Q: The target is fatty acid-binding protein 1-like from Hyposmocoma kahamanoa: MAYFGKEFKLDRQENYDGFVNFVYDGVADEQYRQALIADKPTMKLIKSGDGYAWCCTKADKSTHEERFVPGVEYDEVIGGKNAKHTTTVDGNVFTKVTKFPEGNITIKKEFKDNELVITYTCTKWEGTAVRYFKA

The starting binder is a nanobody: QVQLQESGGGLVQPGGSLRLSCAASGSVSSILVMGWYRQVPGKERELVATINTAGSTDFADSARGRFTISRGNAKNTVYLQMNNLKPEDTAVYYCWSEINLFEGANTWGQGTQVTVSS

This is the structural model for those sequences.
């Protein structure tokens, strides 16, 4: 597929501050939230073993990788809480649902030509956030 | 990158106390959660305690009431105060940090041995 191994750089975002402030309430202080909102990451999807990996490079050049197998749920303690993650794949659309005791976070990643569009929603938050990445 | 360096492990008698320290270096402003896991040889690592940048803490049942966790100045150091130690607390204690709720980006220290025996 044309997007595997291709780097997508953050171009613009809409209402991401709303998402961060809602989700990280009681989890992160203001300094952390502002740094997250201001970050300009680069995203890359690669094939990895039986599945895939999202590779994220932050503005400070630190790198992070998230591996997943489509449809396979896994547990991880995140933010001091038990969370369950599942990513489903439908064509060029990768949808991750993260289940916390407090609710769910849905992150939808869609590849469009030379663009990666990431949409964020979560339980009890009335908004929608979008981040646009260009190759 | 974040690097984590533990200290404060050692040998202590049952009922005693130890204070573990973990110093973070590198991209420390990115750290969301710091905490401690422990591992007994032949078993999986288990959570002990965490603290996030909002100051909220969480503890495994085995540690609740006996251990406390705090962050130092500039929030790049975390301390685990372990009181009323028992032989079953013997393990390698690993400092751990997380930089994001959704991307699974974790960093581990090298570990420090805690041994509780008479």
């Amino acid at each position: 597929m044309a997007y595997f191994g291709k780097e997508f750089k953050l171009d613009r975002q809409e209402n991401y501050d709303g998402f961060v402030n809602f989700v990280y309430d009681g989890v992160a202080d203001e300094q952390y939230r502002q740094a997250l909102i201001a970050d300009k990451p680069t995203m890359k999807l690669i094939k990895s073993g039986d599945g895939y990996a999202w590779c994220c490079t932050k503005a400070d050049k630190s790198t992070h990788e998230e591996r997943f197998v489509p449809g396979v749920e896994y547990d991880e303690v995140i933010g001091g809480k038990n969370a369950k993650h599942t990513t489903t794949v439908d064509g060029n659309v990768f949808t991750k649902v993260t289940k916390f005791p407090e609710g769910n976070i849905t992150i939808k990643k869609e590849f469009k030509d030379n663009e990666l569009v990431i949409t964020y929603t979560c339980t009890k938050w009335e908004g929608t956030a979008v981040r646009y990445f260009k190759a | 990158q974040v690097q984590l360096q533990e200290s404060g492990g050692g040998l202590v008698q049952p009922g005693g106390s130890l204070r573990l320290s973990c110093a973070a270096s590198g991209s420390v402003s990115s750290i969301l959660v710091m905490g401690w896991y422990r591992q007994v040889p032949g078993k999986e690592r288990e959570l002990v305690a965490t603290i996030n940048t909002a100051g909220s803490t969480d503890f495994a049942d085995s540690a609740r009431g006996r251990f406390t966790i705090s962050r130092g100045n500039a929030k790049n150091t975390v301390y685990l105060q372990m009181n009323n130690l028992k032989p079953e607390d013997t393990a390698v204690y690993y400092c751990w940090s997380e930089i994001n709720l959704f991307e699974g980006a974790n960093t581990w220290g090298q570990g420090t041995q805690v041994t509780v025996s008479s």

Where do they meet?

A: The binder's CDR1 and CDR3 loops lie against the target's helical residues Phe19, Tyr24 and Tyr32, while CDR2 follows the target loop from Gly26 to Asp29. CDR3 also reaches the target's strands at His64, Ile78 and Lys96. Numbering is sequential along each chain, with no antibody scheme. All structures and binding effects here are computed rather than observed.

Q: Does N52T, in CDR2, damage binding?

A: It doesn't; predicted binding improves. Like asparagine, threonine rests against target Val27 and hydrogen-bonds to its backbone, and binder Thr53 now also packs against target Asp29. The branched, less flexible side chain may help settle the loop. This variant becomes the incumbent, the best design so far and the base for further mutations.

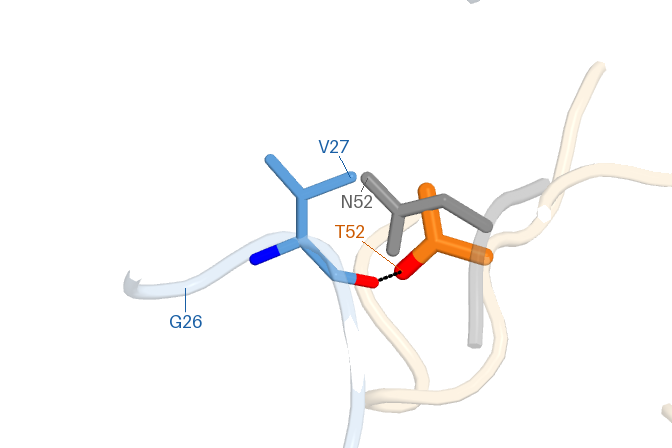
N52T beside target Gly26 and Val27, with the old side chain gray, the new one orange and target residues blue. Throughout, dashed lines are the polar contacts of just the one model drawn; only those that persist from model to model count as bonds in the text.

Q: How would L101V, in CDR3, change the interaction?

A: It is predicted to weaken it. Leu101 touches target Tyr24, Val27 and Ile78, and its backbone hydrogen-bonds to Tyr24. Valine keeps only the packing against Tyr24, probably because it is too short to span this hydrophobic patch. Leucine stays.

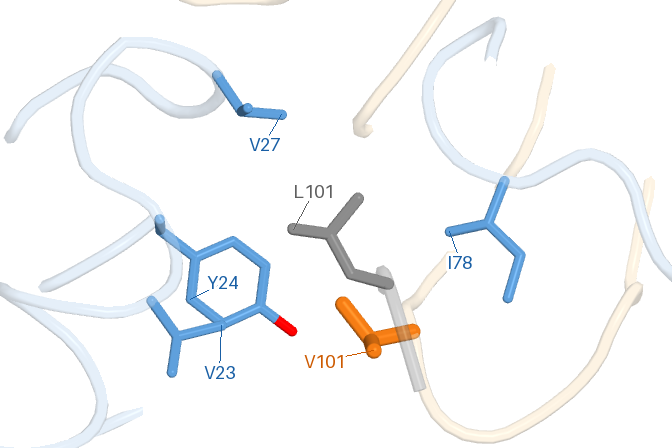
L101V with target Val23, Tyr24, Val27 and Ile78.

Q: Should the L32V variant, in CDR1, bind worse than the incumbent?

A: Yes, it is expected to bind worse. Leu32 nestles among target Tyr24, Val27, Ala28 and Tyr32. Valine may fill that space less well, but the variant cannot be placed reliably, so its contacts offer no explanation.

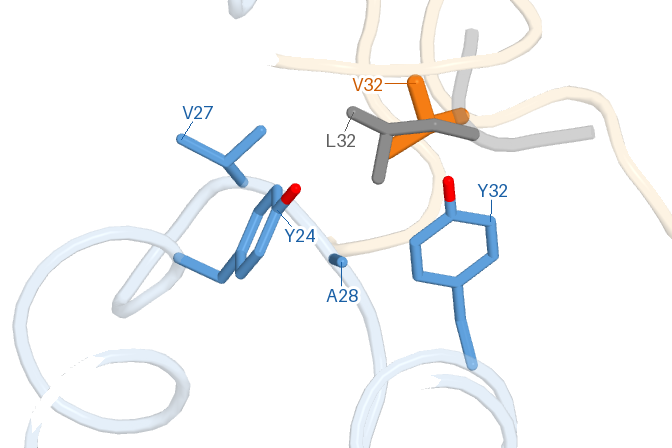
L32V with target Tyr24, Val27, Ala28 and Tyr32.

Q: What would you expect A54V, in CDR2, to do to binding strength?

A: Weaken it, according to the prediction. Ala54 lies against target Val27 and Ala28, with a hydrogen bond from its backbone to that of Val27. Valine adds contact with target Asp29 but loses that bond. Binder Thr53 gains a bond to the Val27 backbone, yet Asp29 loses its packing with Thr53 and its salt bridge with binder Lys75. Extra bulk seems to shift these closely paired loops, and alanine is retained.

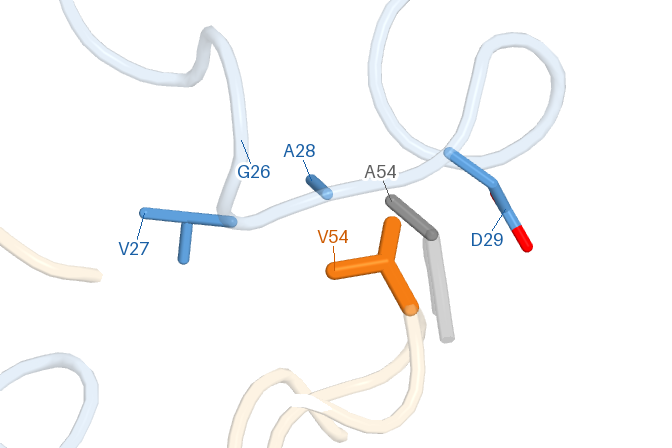
A54V along the target stretch from Gly26 to Asp29.

Q: Assess whether F102R, in CDR3, damages binding.

A: It does; modelled binding suffers. Phe102 sits against target Phe19, Tyr24 and Ile107, and its backbone hydrogen-bonds to target Lys96. No dependable arrangement emerges for the arginine variant, though putting a charge in such nonpolar surroundings is plausibly costly. Phenylalanine stays.

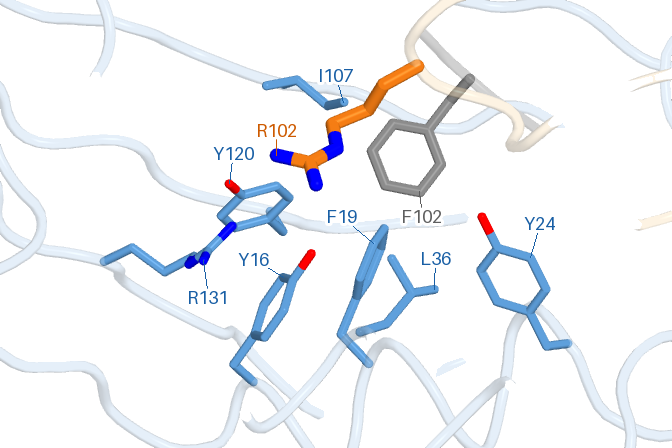
F102R among target residues including Phe19, Tyr24, Ile107 and Arg131.

Q: How would L32G change the interaction?

A: It would weaken it greatly, by the prediction, so it is dropped. Glycine has no side chain to replace leucine's contacts with target Tyr24, Val27, Ala28 and Tyr32, and it may also loosen CDR1. Both are inferences, since this variant's structure is too uncertain to read.

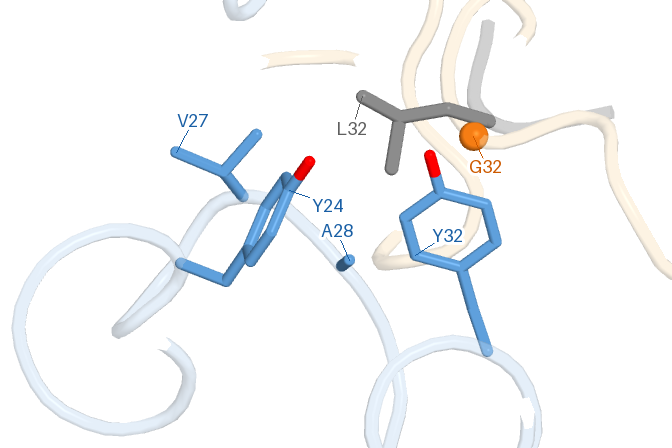
L32G with target Tyr24, Val27, Ala28 and Tyr32.

Q: Should L32F bind worse than the incumbent?

A: Yes, its computed binding is worse. Phenylalanine touches the same target residues as leucine, but binder Thr53 loses its packing against target Asp29. The larger, flat ring may seat the binder differently, suggesting that shape matters here as well as hydrophobicity. Leucine remains.

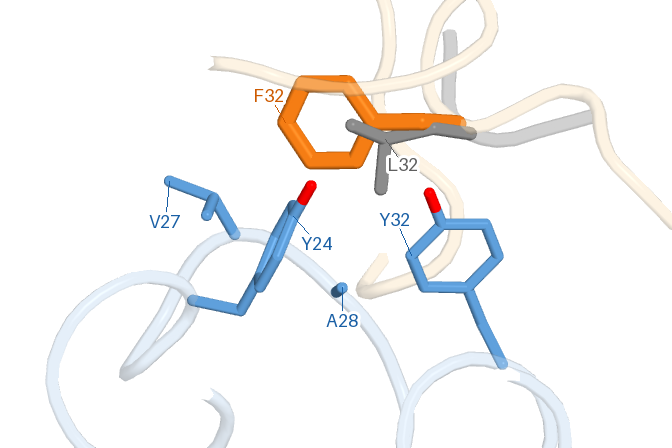
L32F with target Tyr24, Val27, Ala28 and Tyr32.

Q: What, if anything, would I31P in CDR1 do to binding?

A: Probably nothing; the prediction is about level. Both isoleucine and proline merely graze target Tyr32, which may explain the tolerance. Target Asp29 trades its salt bridge with binder Lys75 for a hydrogen bond with binder Asn73, and binder Ile99 loses its packing against target His64. The incumbent is unchanged.

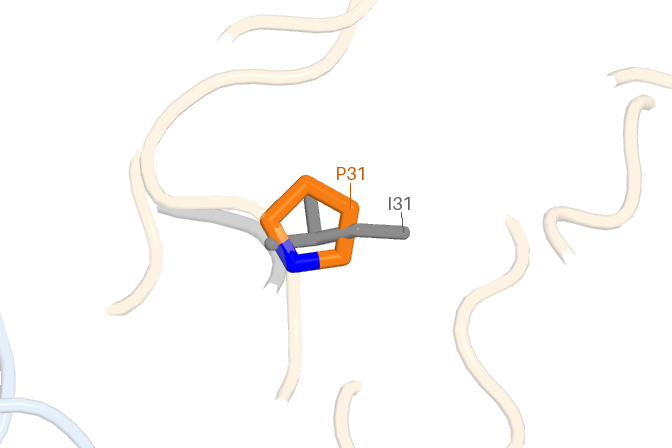
I31P, with no target residue near enough to be drawn.

Q: Does L32P damage binding?

A: It does; predicted binding suffers. Proline keeps contact with target Tyr24, Ala28 and Tyr32 but misses Val27, whose backbone also loses its hydrogen bonds with binder Thr52 and Ala54. Binder Thr53 bonds there instead, and binder Val33 and Trp96 gain contact with target Gly80 and Val77, respectively. These gains apparently do not make up for leucine's fit, and the variant is set aside.

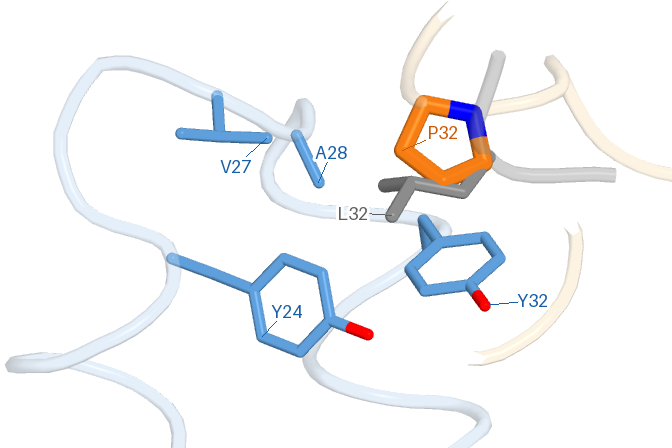
L32P with target Tyr24, Val27, Ala28 and Tyr32.

Q: How would A54Q change the interaction?

A: It is expected to weaken it. Glutamine preserves alanine's contacts, adds packing against target Gly26, and hydrogen-bonds to the backbones of Gly26 and Val27, so its own contacts do not explain the result. As with valine, though, binder Thr53 stops packing against target Asp29, hinting that a larger residue disturbs its neighbor. Alanine stays.

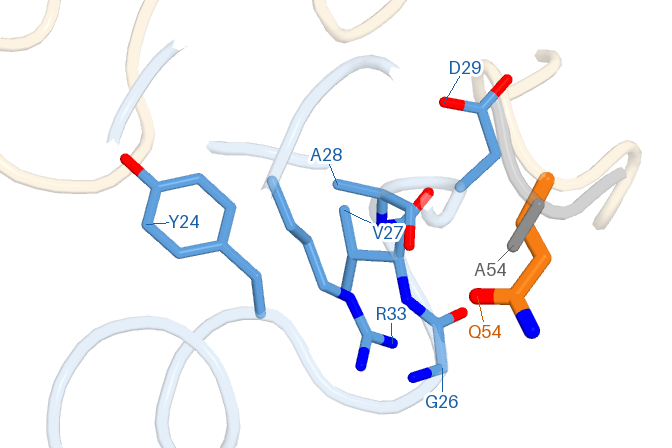
A54Q with target Tyr24, Gly26 to Asp29, and Arg33.

Q: Should the V33I variant, in CDR1, bind worse than the incumbent?

A: No, it is predicted to bind about the same. Either side chain rests on target Gly79, so the added carbon seems to offer little. Binder Thr53 and Ser56 gain hydrogen bonds to the target backbone at Val27 and Gly26, respectively, while binder Ile99 loses its packing against target His64. The mutation is not carried forward.

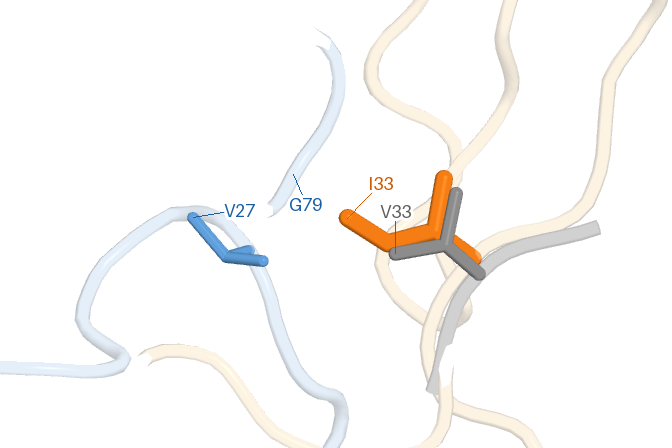
V33I with target Val27 and Gly79.

Q: What would you expect from A105G, in CDR3?

A: Stronger binding, by the prediction. Alanine leans on target His64, whereas glycine hardly reaches it, and binder Glu98 loses both its packing against target Ile78 and its hydrogen bond to the backbone of target Gly79. These losses do not explain the gain; perhaps glycine lets the loop adopt a less strained shape. A105G joins N52T in the incumbent.

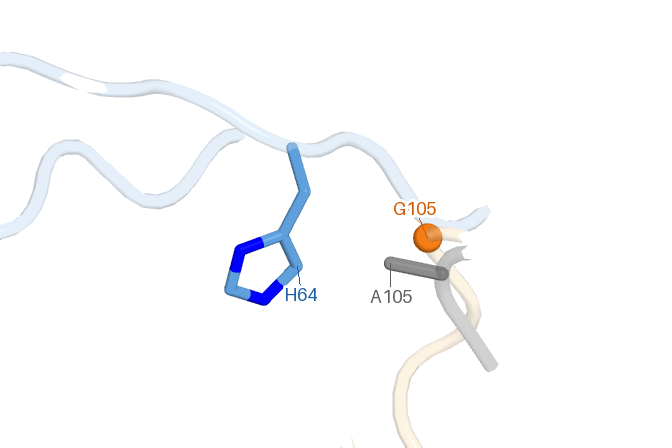
A105G beside target His64.

Q: Assess whether L32V damages binding in this new background.

A: It does; computed binding suffers badly. Valine touches target Tyr24, Ala28 and Tyr32 but falls short of Val27. Binder Thr53 loses its packing against target Asp29, and binder Gln1 its hydrogen bond to the backbone of target Thr63. New contacts, including binder Trp96 with target Val77 and binder Glu98 with target Ile78, apparently cannot offset a poorer fit. Leucine is kept.

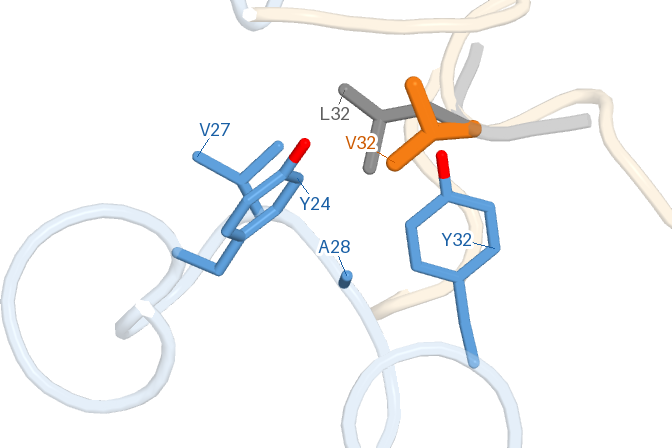
L32V with target Tyr24, Val27, Ala28 and Tyr32.

Q: How would S56R, in CDR2, change the interaction?

A: It is predicted to strengthen it. Serine only brushes target Gly26, while arginine comes near target Lys81. Neighboring positive charges would ordinarily repel, so the contacts leave this improvement unexplained. S56R enters the incumbent.

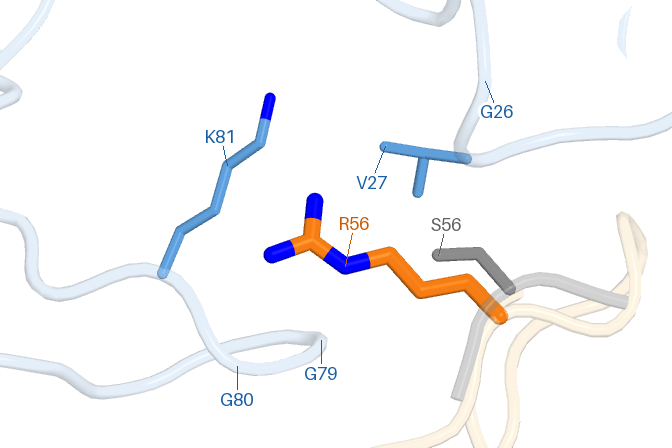
S56R with target Gly26, Val27, Gly79, Gly80 and Lys81.

Q: With Arg56 in the binder, should L32V bind worse than the incumbent?

A: Yes, far worse in the prediction. Valine again lacks leucine's contact with target Val27, and binder Thr53 again stops packing against target Asp29. Binder Thr53 and Glu98 gain hydrogen bonds to the target backbone, and Glu98 moves away from the like charge of target Glu76, but none of this appears to replace leucine's fit. The incumbent stands.

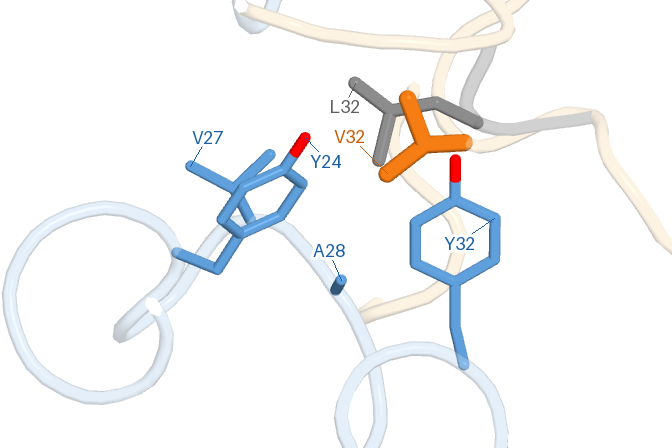
L32V with target Tyr24, Val27, Ala28 and Tyr32.

Q: Which design is best overall?

A: The one carrying N52T, S56R and A105G: QVQLQESGGGLVQPGGSLRLSCAASGSVSSILVMGWYRQVPGKERELVATITTAGRTDFADSARGRFTISRGNAKNTVYLQMNNLKPEDTAVYYCWSEINLFEGGNTWGQGTQVTVSS

It is predicted to bind far better than the starting nanobody, with moderate confidence in the modelled interface.

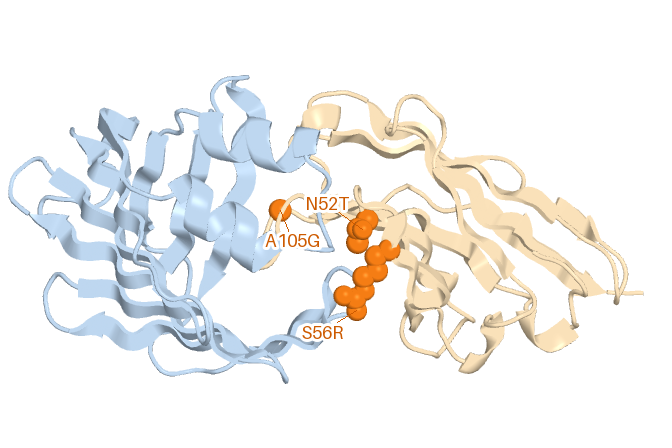
The whole final complex, with the target pale blue, the binder pale orange and the side chains changed by N52T, S56R and A105G as orange spheres.

Q: What does this target want from a binder?

A: The predictions favor well-fitted hydrophobic side chains around target Tyr24. Binder position 32 does best with leucine, which reaches target Tyr24, Val27, Ala28 and Tyr32; glycine, valine, proline and phenylalanine all fare worse. Binder Leu101 is preferred to the shorter valine, and binder Phe102, against target Phe19, Tyr24 and Ile107, to a charged arginine.

Along the target loop from Val27 to Asp29, they favor compact residues that hydrogen-bond to its backbone: Thr52, Thr53 and Ala54 in the binder. They also favor binder Gly105 and Arg56, for reasons the contacts do not reveal, and are indifferent to the mutations tried at 31 and 33. They argue against reshaping Leu32, shortening Leu101, putting arginine at 102 or enlarging Ala54, even when the larger residue adds hydrogen bonds.